The target was the sulfurtransferase TusA.

Target sequence: MCALTDQAEVYQIDAVGLVCPLPVLRFKKRTQGLPSGTRVEFLADDVSGRRDLQALCEITGHRIESVHEEDNGVIRYRICLA

Starting antibody Fv, with its heavy chain (HC) and light chain (LC) each numbered sequentially: VH: QVQLQESGPGLVKPSETLSLTCTVSGFSIDDEVLHWVRQAPGKGLEWLGVIGLLGKTVYNTPFTSRLTISVDTSKNQFSLKLSSVTAADTAVYYCARLDDDGNYHWGQGTLVTVSS VL: EIVLTQSPDFQSVTPKEKVTITCRASQSVRKYLHWYQQKPDQSPKLLIKHASSLESGIPSRFSGSGSGTDFTLTINSLEAEDAATYYCQQSLSPPTTFGQGTKLEIK

Predicted complex (target, then binder):
């Protein structure tokens, strides 16, 4: 569970500057093999991929905990891995 | 190591359907973004289409009426069908995998000749 | 669709000369521009990735530069084995697109 590992397992994935399908592909590839409960911070500035990320998380059981849009257009997702 | 291997007939008659298969080893096809690209003799590289995450397909505009790209997850294969072929479809056909750094990893290619 | 235009289409060159090939994109591809070498009957071989990063195993006489819309592949001392067709490819946005190619031949 992500709440039990809040400080130890934050894994960052930087996909800023990438466009569909690369941001979600990078997220999927770099989260393969990470332990259940790992908290991931995923950065992207391609809004067109949000639906695909949501669909991937529904299929895999990953939980999007927050979405924060920064002033520079970067979208910060916090995701707990299943 | 990830490997891509194209297979199919070397010769197809005009007006028939060209069918090719790309077998993927080293990873699950569900986790990959896979493309077909071709090159006619003496010509440049031409992108045909992609099957992406979640099974979404996108075809290059000139091919939308003739091209079907599909997957068989149980065999870890992805396939191309191009209908109503003519001599202009003679080419080396490549399958390619897009990695998460934006690089393409190519199969060896297979020549398909369209001739009577 | 992002169009890549290479220049020149063809160049006949003498060994040991410096060769410059350009690729212009119709819109910015940032650094997601790659250079390939293709010899007859072979698959394309990656030379330069992300505009300027030399792929492992590629001779140092090859270099790439540029960002955004204007890119250059340079061969600083051409060798006979460099006779080939060279392509640029953008990978920023699907569909991935290629330049029309530049054929280098030895005089």

All structures and changes in binding described here were predicted by computation rather than measured.

## Mutant 1: HC D31->A

The predicted result of HC D31->A was a neutral change. The aspartate, in CDR-H1, had formed a salt bridge with target K28 and a hydrogen bond with target Q32. Alanine gave up both, and a salt bridge from HC K56 to target D52 also disappeared. However, it lay against target K28 and K29 and made a backbone hydrogen bond to the latter, which may have compensated. The starting design remained the running best.

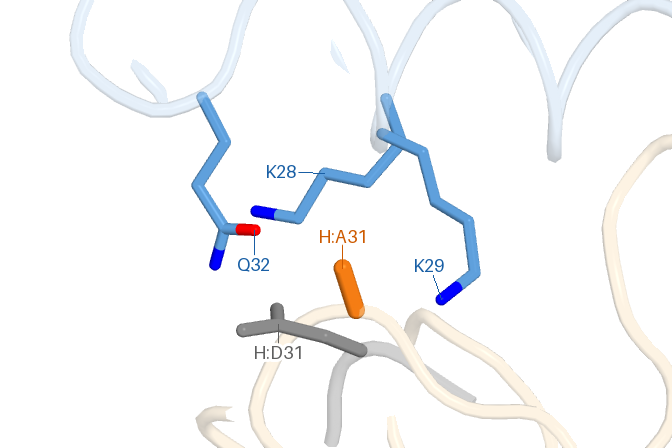
HC D31->A beside target K28, K29 and Q32, with the old side chain in gray, the new one in orange and target residues in blue. Dashes in these pictures mark polar contacts in a single prediction; the discussion ignores those that don't recur across predictions.

## Mutant 2: HC D99->I

With HC D99->I in place, the antibody was predicted to bind far worse. This CDR-H3 aspartate had only grazed target L22 and L25, and the mutant could not be placed reliably on the target. Such light contact did not explain the loss; the aspartate may instead have supported the shape of its loop.

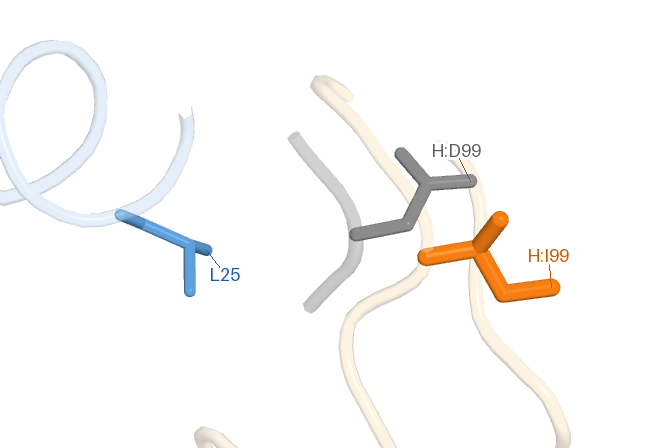
HC D99->I, superimposed on the earlier design's pose, near target L25.

## Mutant 3: HC D31->E and LC S91->V

The mutant combining HC D31->E and LC S91->V had greatly diminished predicted binding. HC D31 had engaged target K28 and Q32, while LC S91, in CDR-L3, had just brushed target L22. No dependable structure emerged for the new complex, and this mutant alone could not show which replacement did the damage.

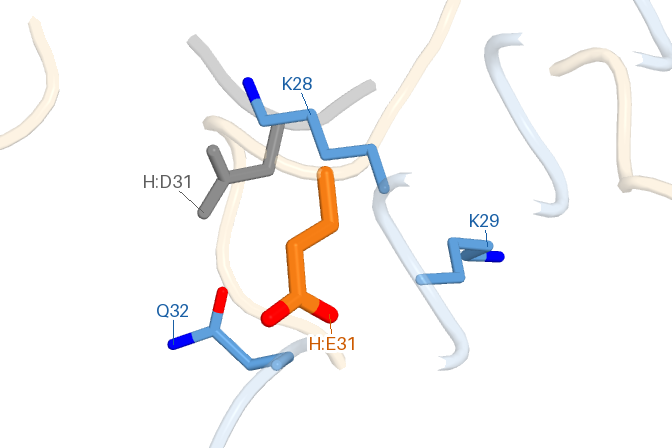
HC D31->E with target K28, K29 and Q32.

## Mutant 4: LC L92->W

For LC L92->W, the prediction was a setback. The CDR-L3 leucine had rested against target V19, a pairing of two aliphatic side chains. Tryptophan is also hydrophobic, but its broad, rigid ring may have been too large for the site. The mutant's position on the target was too uncertain to confirm this.

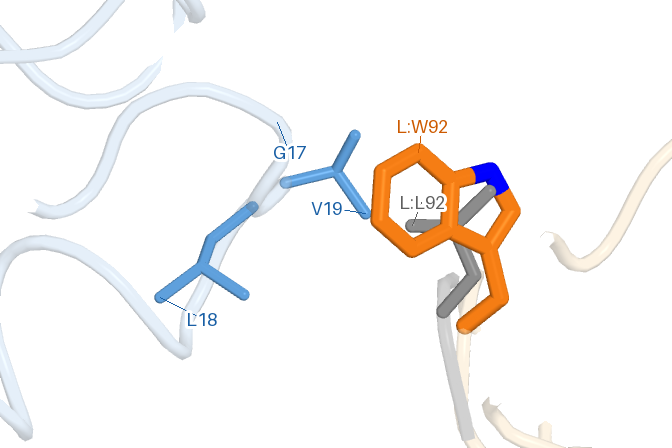
LC L92->W alongside target G17, L18 and V19.

## Mutant 5: HC D100->I

Carrying HC D100->I, the antibody was expected to bind much more weakly. The CDR-H3 aspartate had fitted against target L25, R26 and K29, with a backbone hydrogen bond to target R26 and a salt bridge to target R30. The mutant had no well-defined binding arrangement. An uncharged, branched side chain was probably a poor partner for this strongly basic stretch of helix.

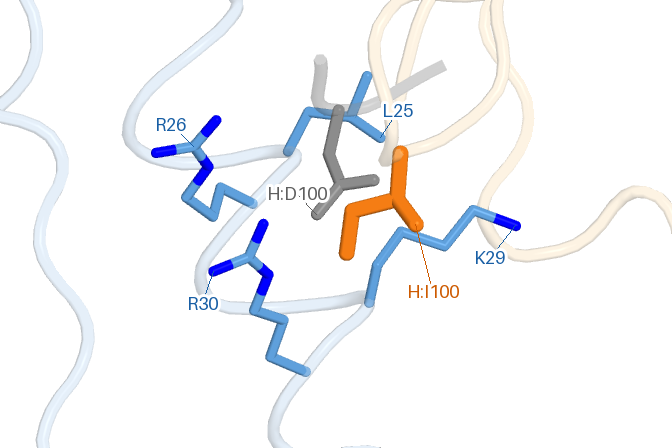
HC D100->I, overlaid on the earlier design's pose, with target L25, R26, K29 and R30.

## Mutant 6: HC L53->I and HC L54->N

Together, HC L53->I and HC L54->N diminished predicted binding. Within CDR-H2, HC L53 had contacted target V24, L25 and K28, and HC L54 had met target A55. The new contacts could not be modelled with confidence. Moving a branch closer to the backbone or introducing a polar amide could each have disturbed this largely nonpolar contact, but their effects were not separated.

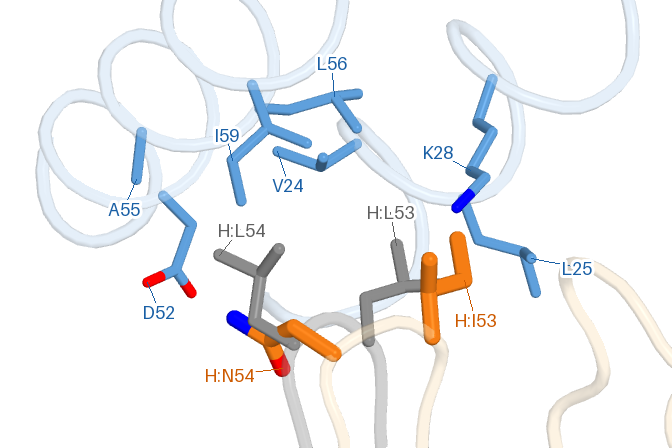
HC L53->I and HC L54->N, laid onto the earlier design's pose, with target V24, L25, K28, D52, A55, L56 and I59.

## Mutant 7: HC G102->I

The computed effect of HC G102->I was roughly neutral. The CDR-H3 glycine had scarcely reached target L22, whereas isoleucine pressed against both target L18 and L22. Meanwhile, HC D100 lost its contact with target L25, so a gain in one part of the loop may have been paid for in another. The replacement was not kept.

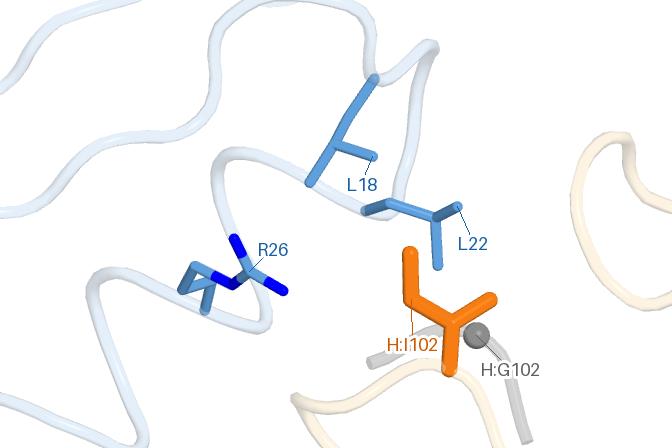
HC G102->I near target L18, L22 and R26.

## Mutant 8: LC P94->T

With LC P94->T, the antibody was predicted to bind better. The CDR-L3 proline had sat against target C20 and P21, which threonine touched only lightly. In CDR-L1, however, LC R30 gained a hydrogen bond to the backbone of target V16. Removing the rigid proline may have let the light chain settle more favorably along this target loop. The mutant became the running best.

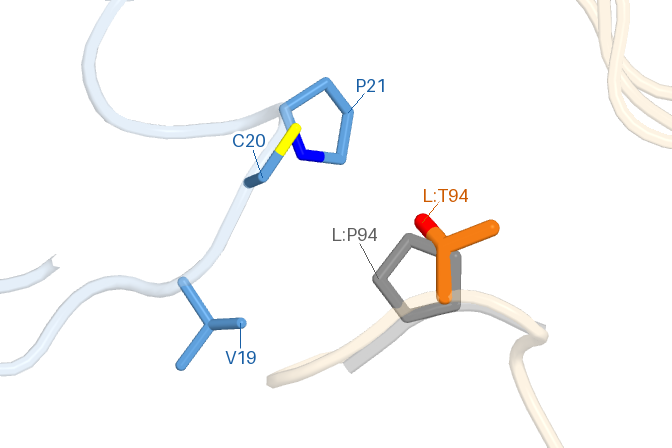
LC P94->T beside target V19, C20 and P21.

## Mutant 9: HC D100->L

In the HC D100->L mutant, modelled binding fell sharply. The aspartate's contacts with target L25, R26, K29 and R30 gave way to a complex with no reliable geometry. Leucine branches at the same carbon as aspartate, yet it fared badly just as isoleucine had. This pointed to the loss of charge or polarity, more than shape, as the likely cause.

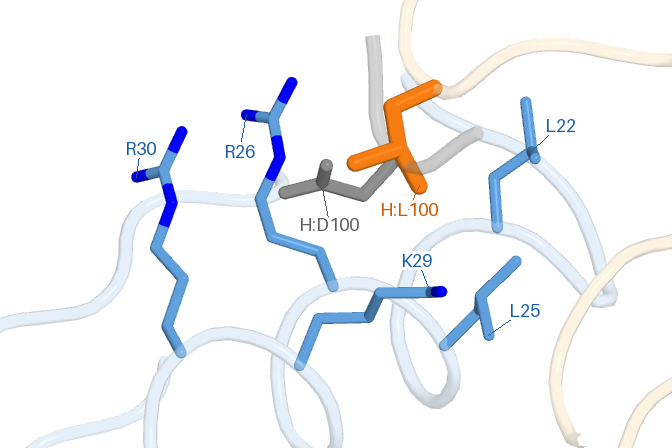
HC D100->L with target L22, L25, R26, K29 and R30.

## Mutant 10: HC G52->M

HC G52->M was a predicted improvement. The glycine, in CDR-H2, had made no consistent contact with the target, while methionine reached target P21. Its long, flexible, nonpolar side chain probably filled unused space against the proline ring. This mutant became the running best, carrying both HC M52 and LC T94 forward.

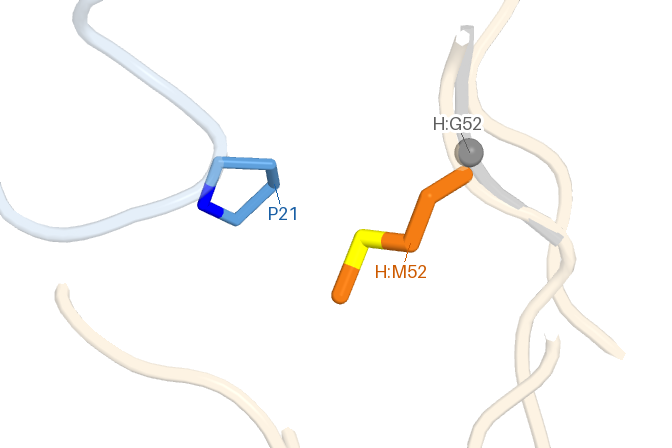
HC G52->M next to target P21.

## Mutant 11: HC L54->K

Once HC L54->K was introduced, the antibody was expected to bind far worse. In the running best, the leucine had lain against target A55 and L56; lysine kept only a glancing contact with target A55. Although the acidic target D52 was nearby, this patch of helix apparently favored a hydrophobic partner, perhaps because stripping water from a charged group is costly.

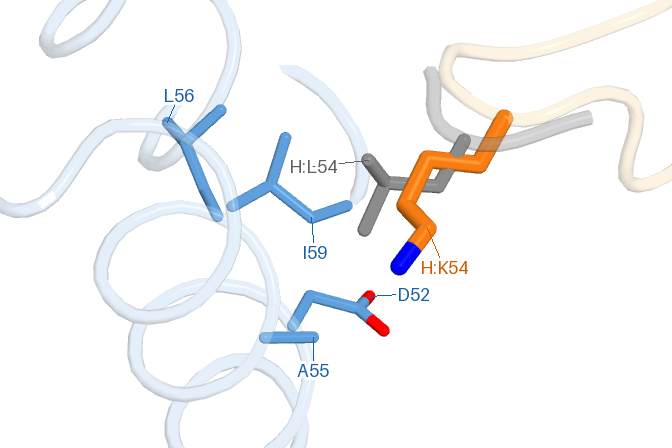
HC L54->K near target D52, A55, L56 and I59.

## Mutant 12: HC D31->E

The HC D31->E mutant preserved predicted binding, and the running best stood. Glutamate retained the contact with target K28, the backbone hydrogen bond to target K29 and the hydrogen bond to target Q32. The salt bridge to target K28 was lost, while HC L54 gained contact with target I59. As with alanine, that bridge seemed dispensable, which cast suspicion on LC S91->V in mutant 3.

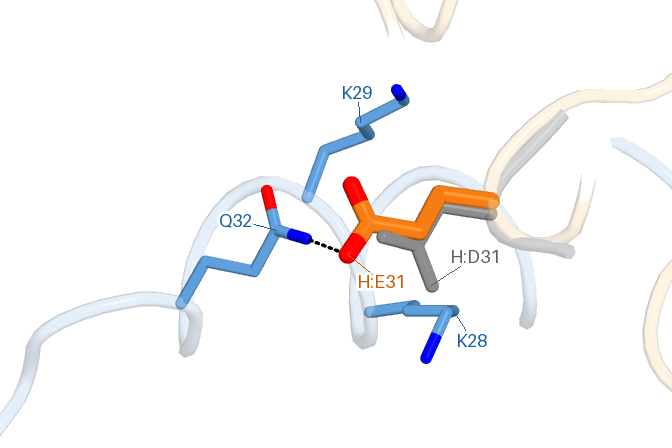
HC D31->E alongside target K28, K29 and Q32.

## Mutant 13: HC M52->V

For HC M52->V, the computed outcome was a large setback. Valine still met target P21, as methionine had, and HC L54 even gained contact with target I59, so the contacts did not account for the result. Valine branches right beside the backbone and may have strained a site that accommodated glycine and unbranched methionine.

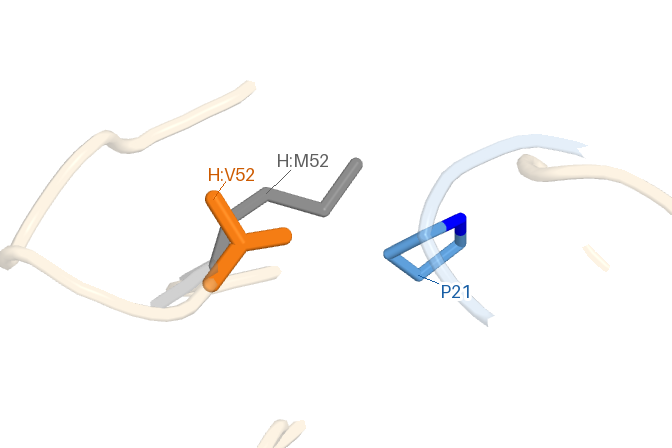
HC M52->V beside target P21.

## Mutant 14: LC S91->T

With LC S91->T in place, the antibody was predicted to bind worse. Serine had skimmed target L22 and threonine skimmed target V19, an exchange too faint to explain the decline. Threonine shares its branched shape with the valine of mutant 3, so both results were consistent with limited room at this position.

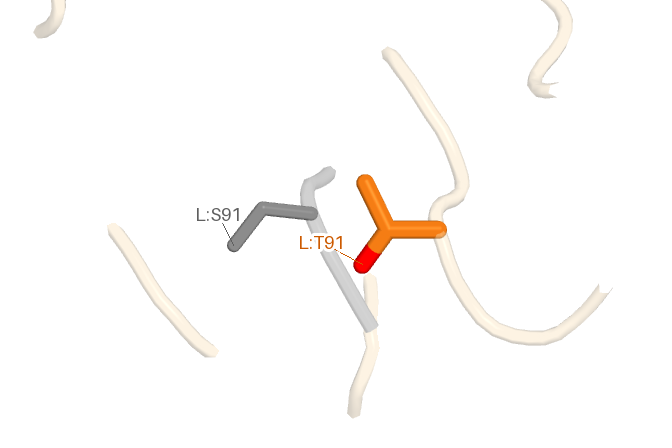
LC S91->T, with no target residue near enough to be drawn.

## Mutant 15: HC L54->F

HC L54->F amounted to a neutral change in predicted binding. Leucine had covered target A55 and L56, and phenylalanine extended this footprint to target D52 and I59. The ring presumably supplied the hydrophobic surface that lysine had not, but its wider reach brought no clear advantage. The running best kept leucine.

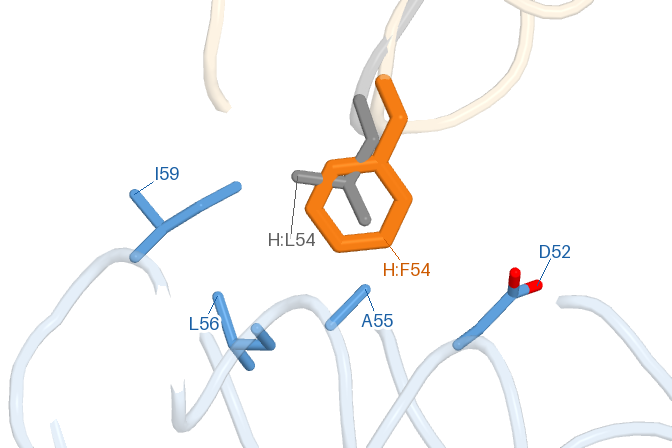
HC L54->F with target D52, A55, L56 and I59.

## Mutant 16: HC L98->M

Bearing HC L98->M, the antibody was expected to bind less well. The CDR-H3 leucine had nestled among target P21, L22 and L25, of which methionine retained only L22. HC D101 also lost its salt bridge to target R30. The forked tip of leucine probably fitted this hydrophobic cluster better and may have helped position the rest of the loop.

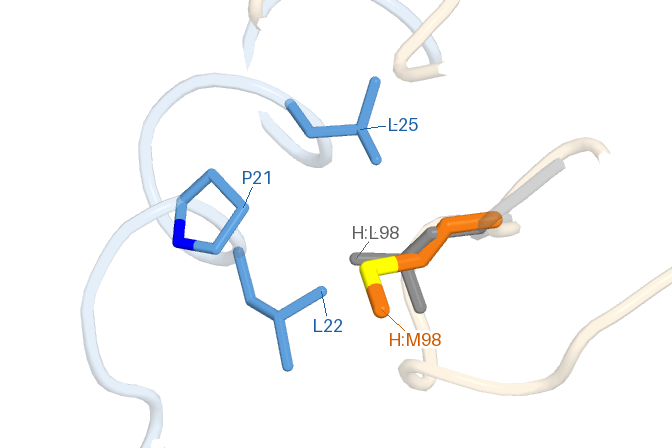
HC L98->M near target P21, L22 and L25.

## Mutant 17: HC M52->W

The HC M52->W mutant showed diminished binding in the prediction. Tryptophan kept methionine's contact with target P21 and added target V24 and D52, while HC K56 gained a salt bridge to target D52. However, HC L53 left target V24, L25 and K28 for target L56. The bulky ring appeared to displace its neighbor, at a cost that outweighed the new contacts.

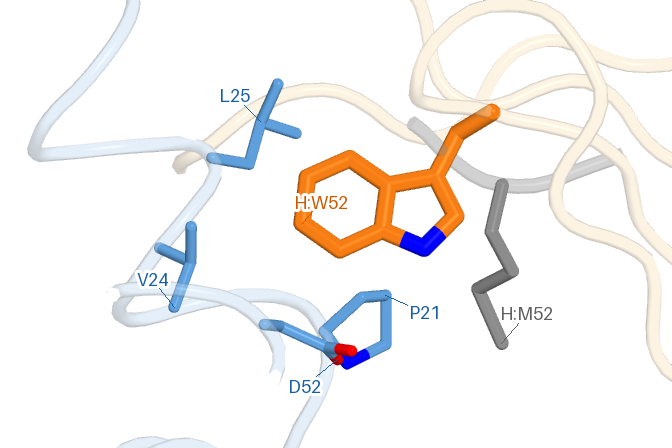
HC M52->W with target P21, V24, L25 and D52.

## Mutant 18: HC D100->E and HC G102->A

The predicted result of pairing HC D100->E with HC G102->A was an improvement. Glutamate held the contacts with target L25, R26 and K29 and the backbone hydrogen bond to target R26. It lost the salt bridge to target R30 but kept a negative charge beside the basic helix. Alanine rested against target L22, which glycine had hardly reached. Neither replacement was tested alone, so the credit belonged to the pair, and both entered the running best.

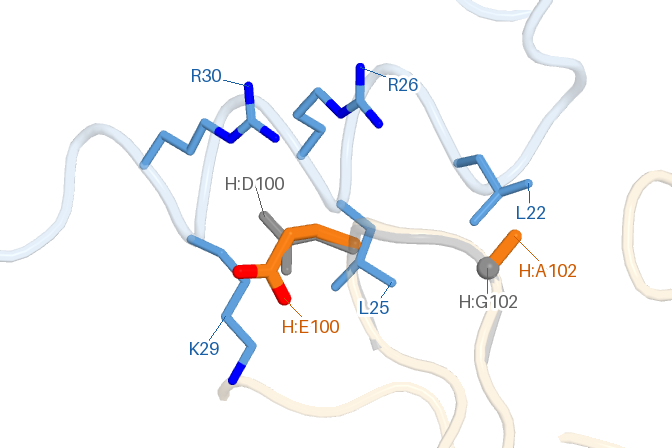
HC D100->E and HC G102->A beside target L22, L25, R26, K29 and R30.

## The final design and what the predictions favored

Mutant 18 was the best design overall, combining HC G52->M, HC D100->E, HC G102->A and LC P94->T. It was predicted to bind far better than the starting antibody, and its interface was modelled with confidence.

Final sequence: VH: QVQLQESGPGLVKPSETLSLTCTVSGFSIDDEVLHWVRQAPGKGLEWLGVIMLLGKTVYNTPFTSRLTISVDTSKNQFSLKLSSVTAADTAVYYCARLDEDANYHWGQGTLVTVSS VL: EIVLTQSPDFQSVTPKEKVTITCRASQSVRKYLHWYQQKPDQSPKLLIKHASSLESGIPSRFSGSGSGTDFTLTINSLEAEDAATYYCQQSLSTPTTFGQGTKLEIK

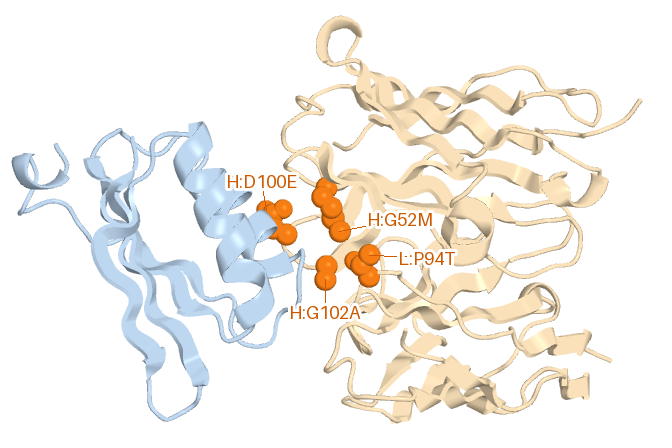
The whole final complex, with the target in pale blue, the antibody in pale orange and side chains that differ from the start as orange spheres.

The predictions favored closely fitted nonpolar side chains around target P21, L22, V24 and L25. HC V33, L53 and L98 covered this patch, joined by a flexible methionine at HC 52 and, as part of a paired change, alanine at HC 102. Facing target A55, HC 54 called for a hydrophobic residue, with leucine and phenylalanine serving about equally.

Along the target's basic helix, the predictions favored acidic partners: aspartate or glutamate at HC 100, with HC E32 bridging to target K29 and HC D101 to target R26 and R30. HC 31 was more permissive, accepting alanine or glutamate. The target loop from V16 to V19 was held by LC R30, Y32 and L92, and threonine was preferred to proline at LC 94.

The predictions argued against aliphatic replacements for the acids at HC 99 and 100, lysine at HC 54, methionine at HC 98, branching next to the backbone at HC 52 or LC 91, and tryptophan at HC 52 or LC 92. Touching more of the target was not enough to improve predicted binding; a side chain apparently also had to leave its neighbors' useful contacts intact.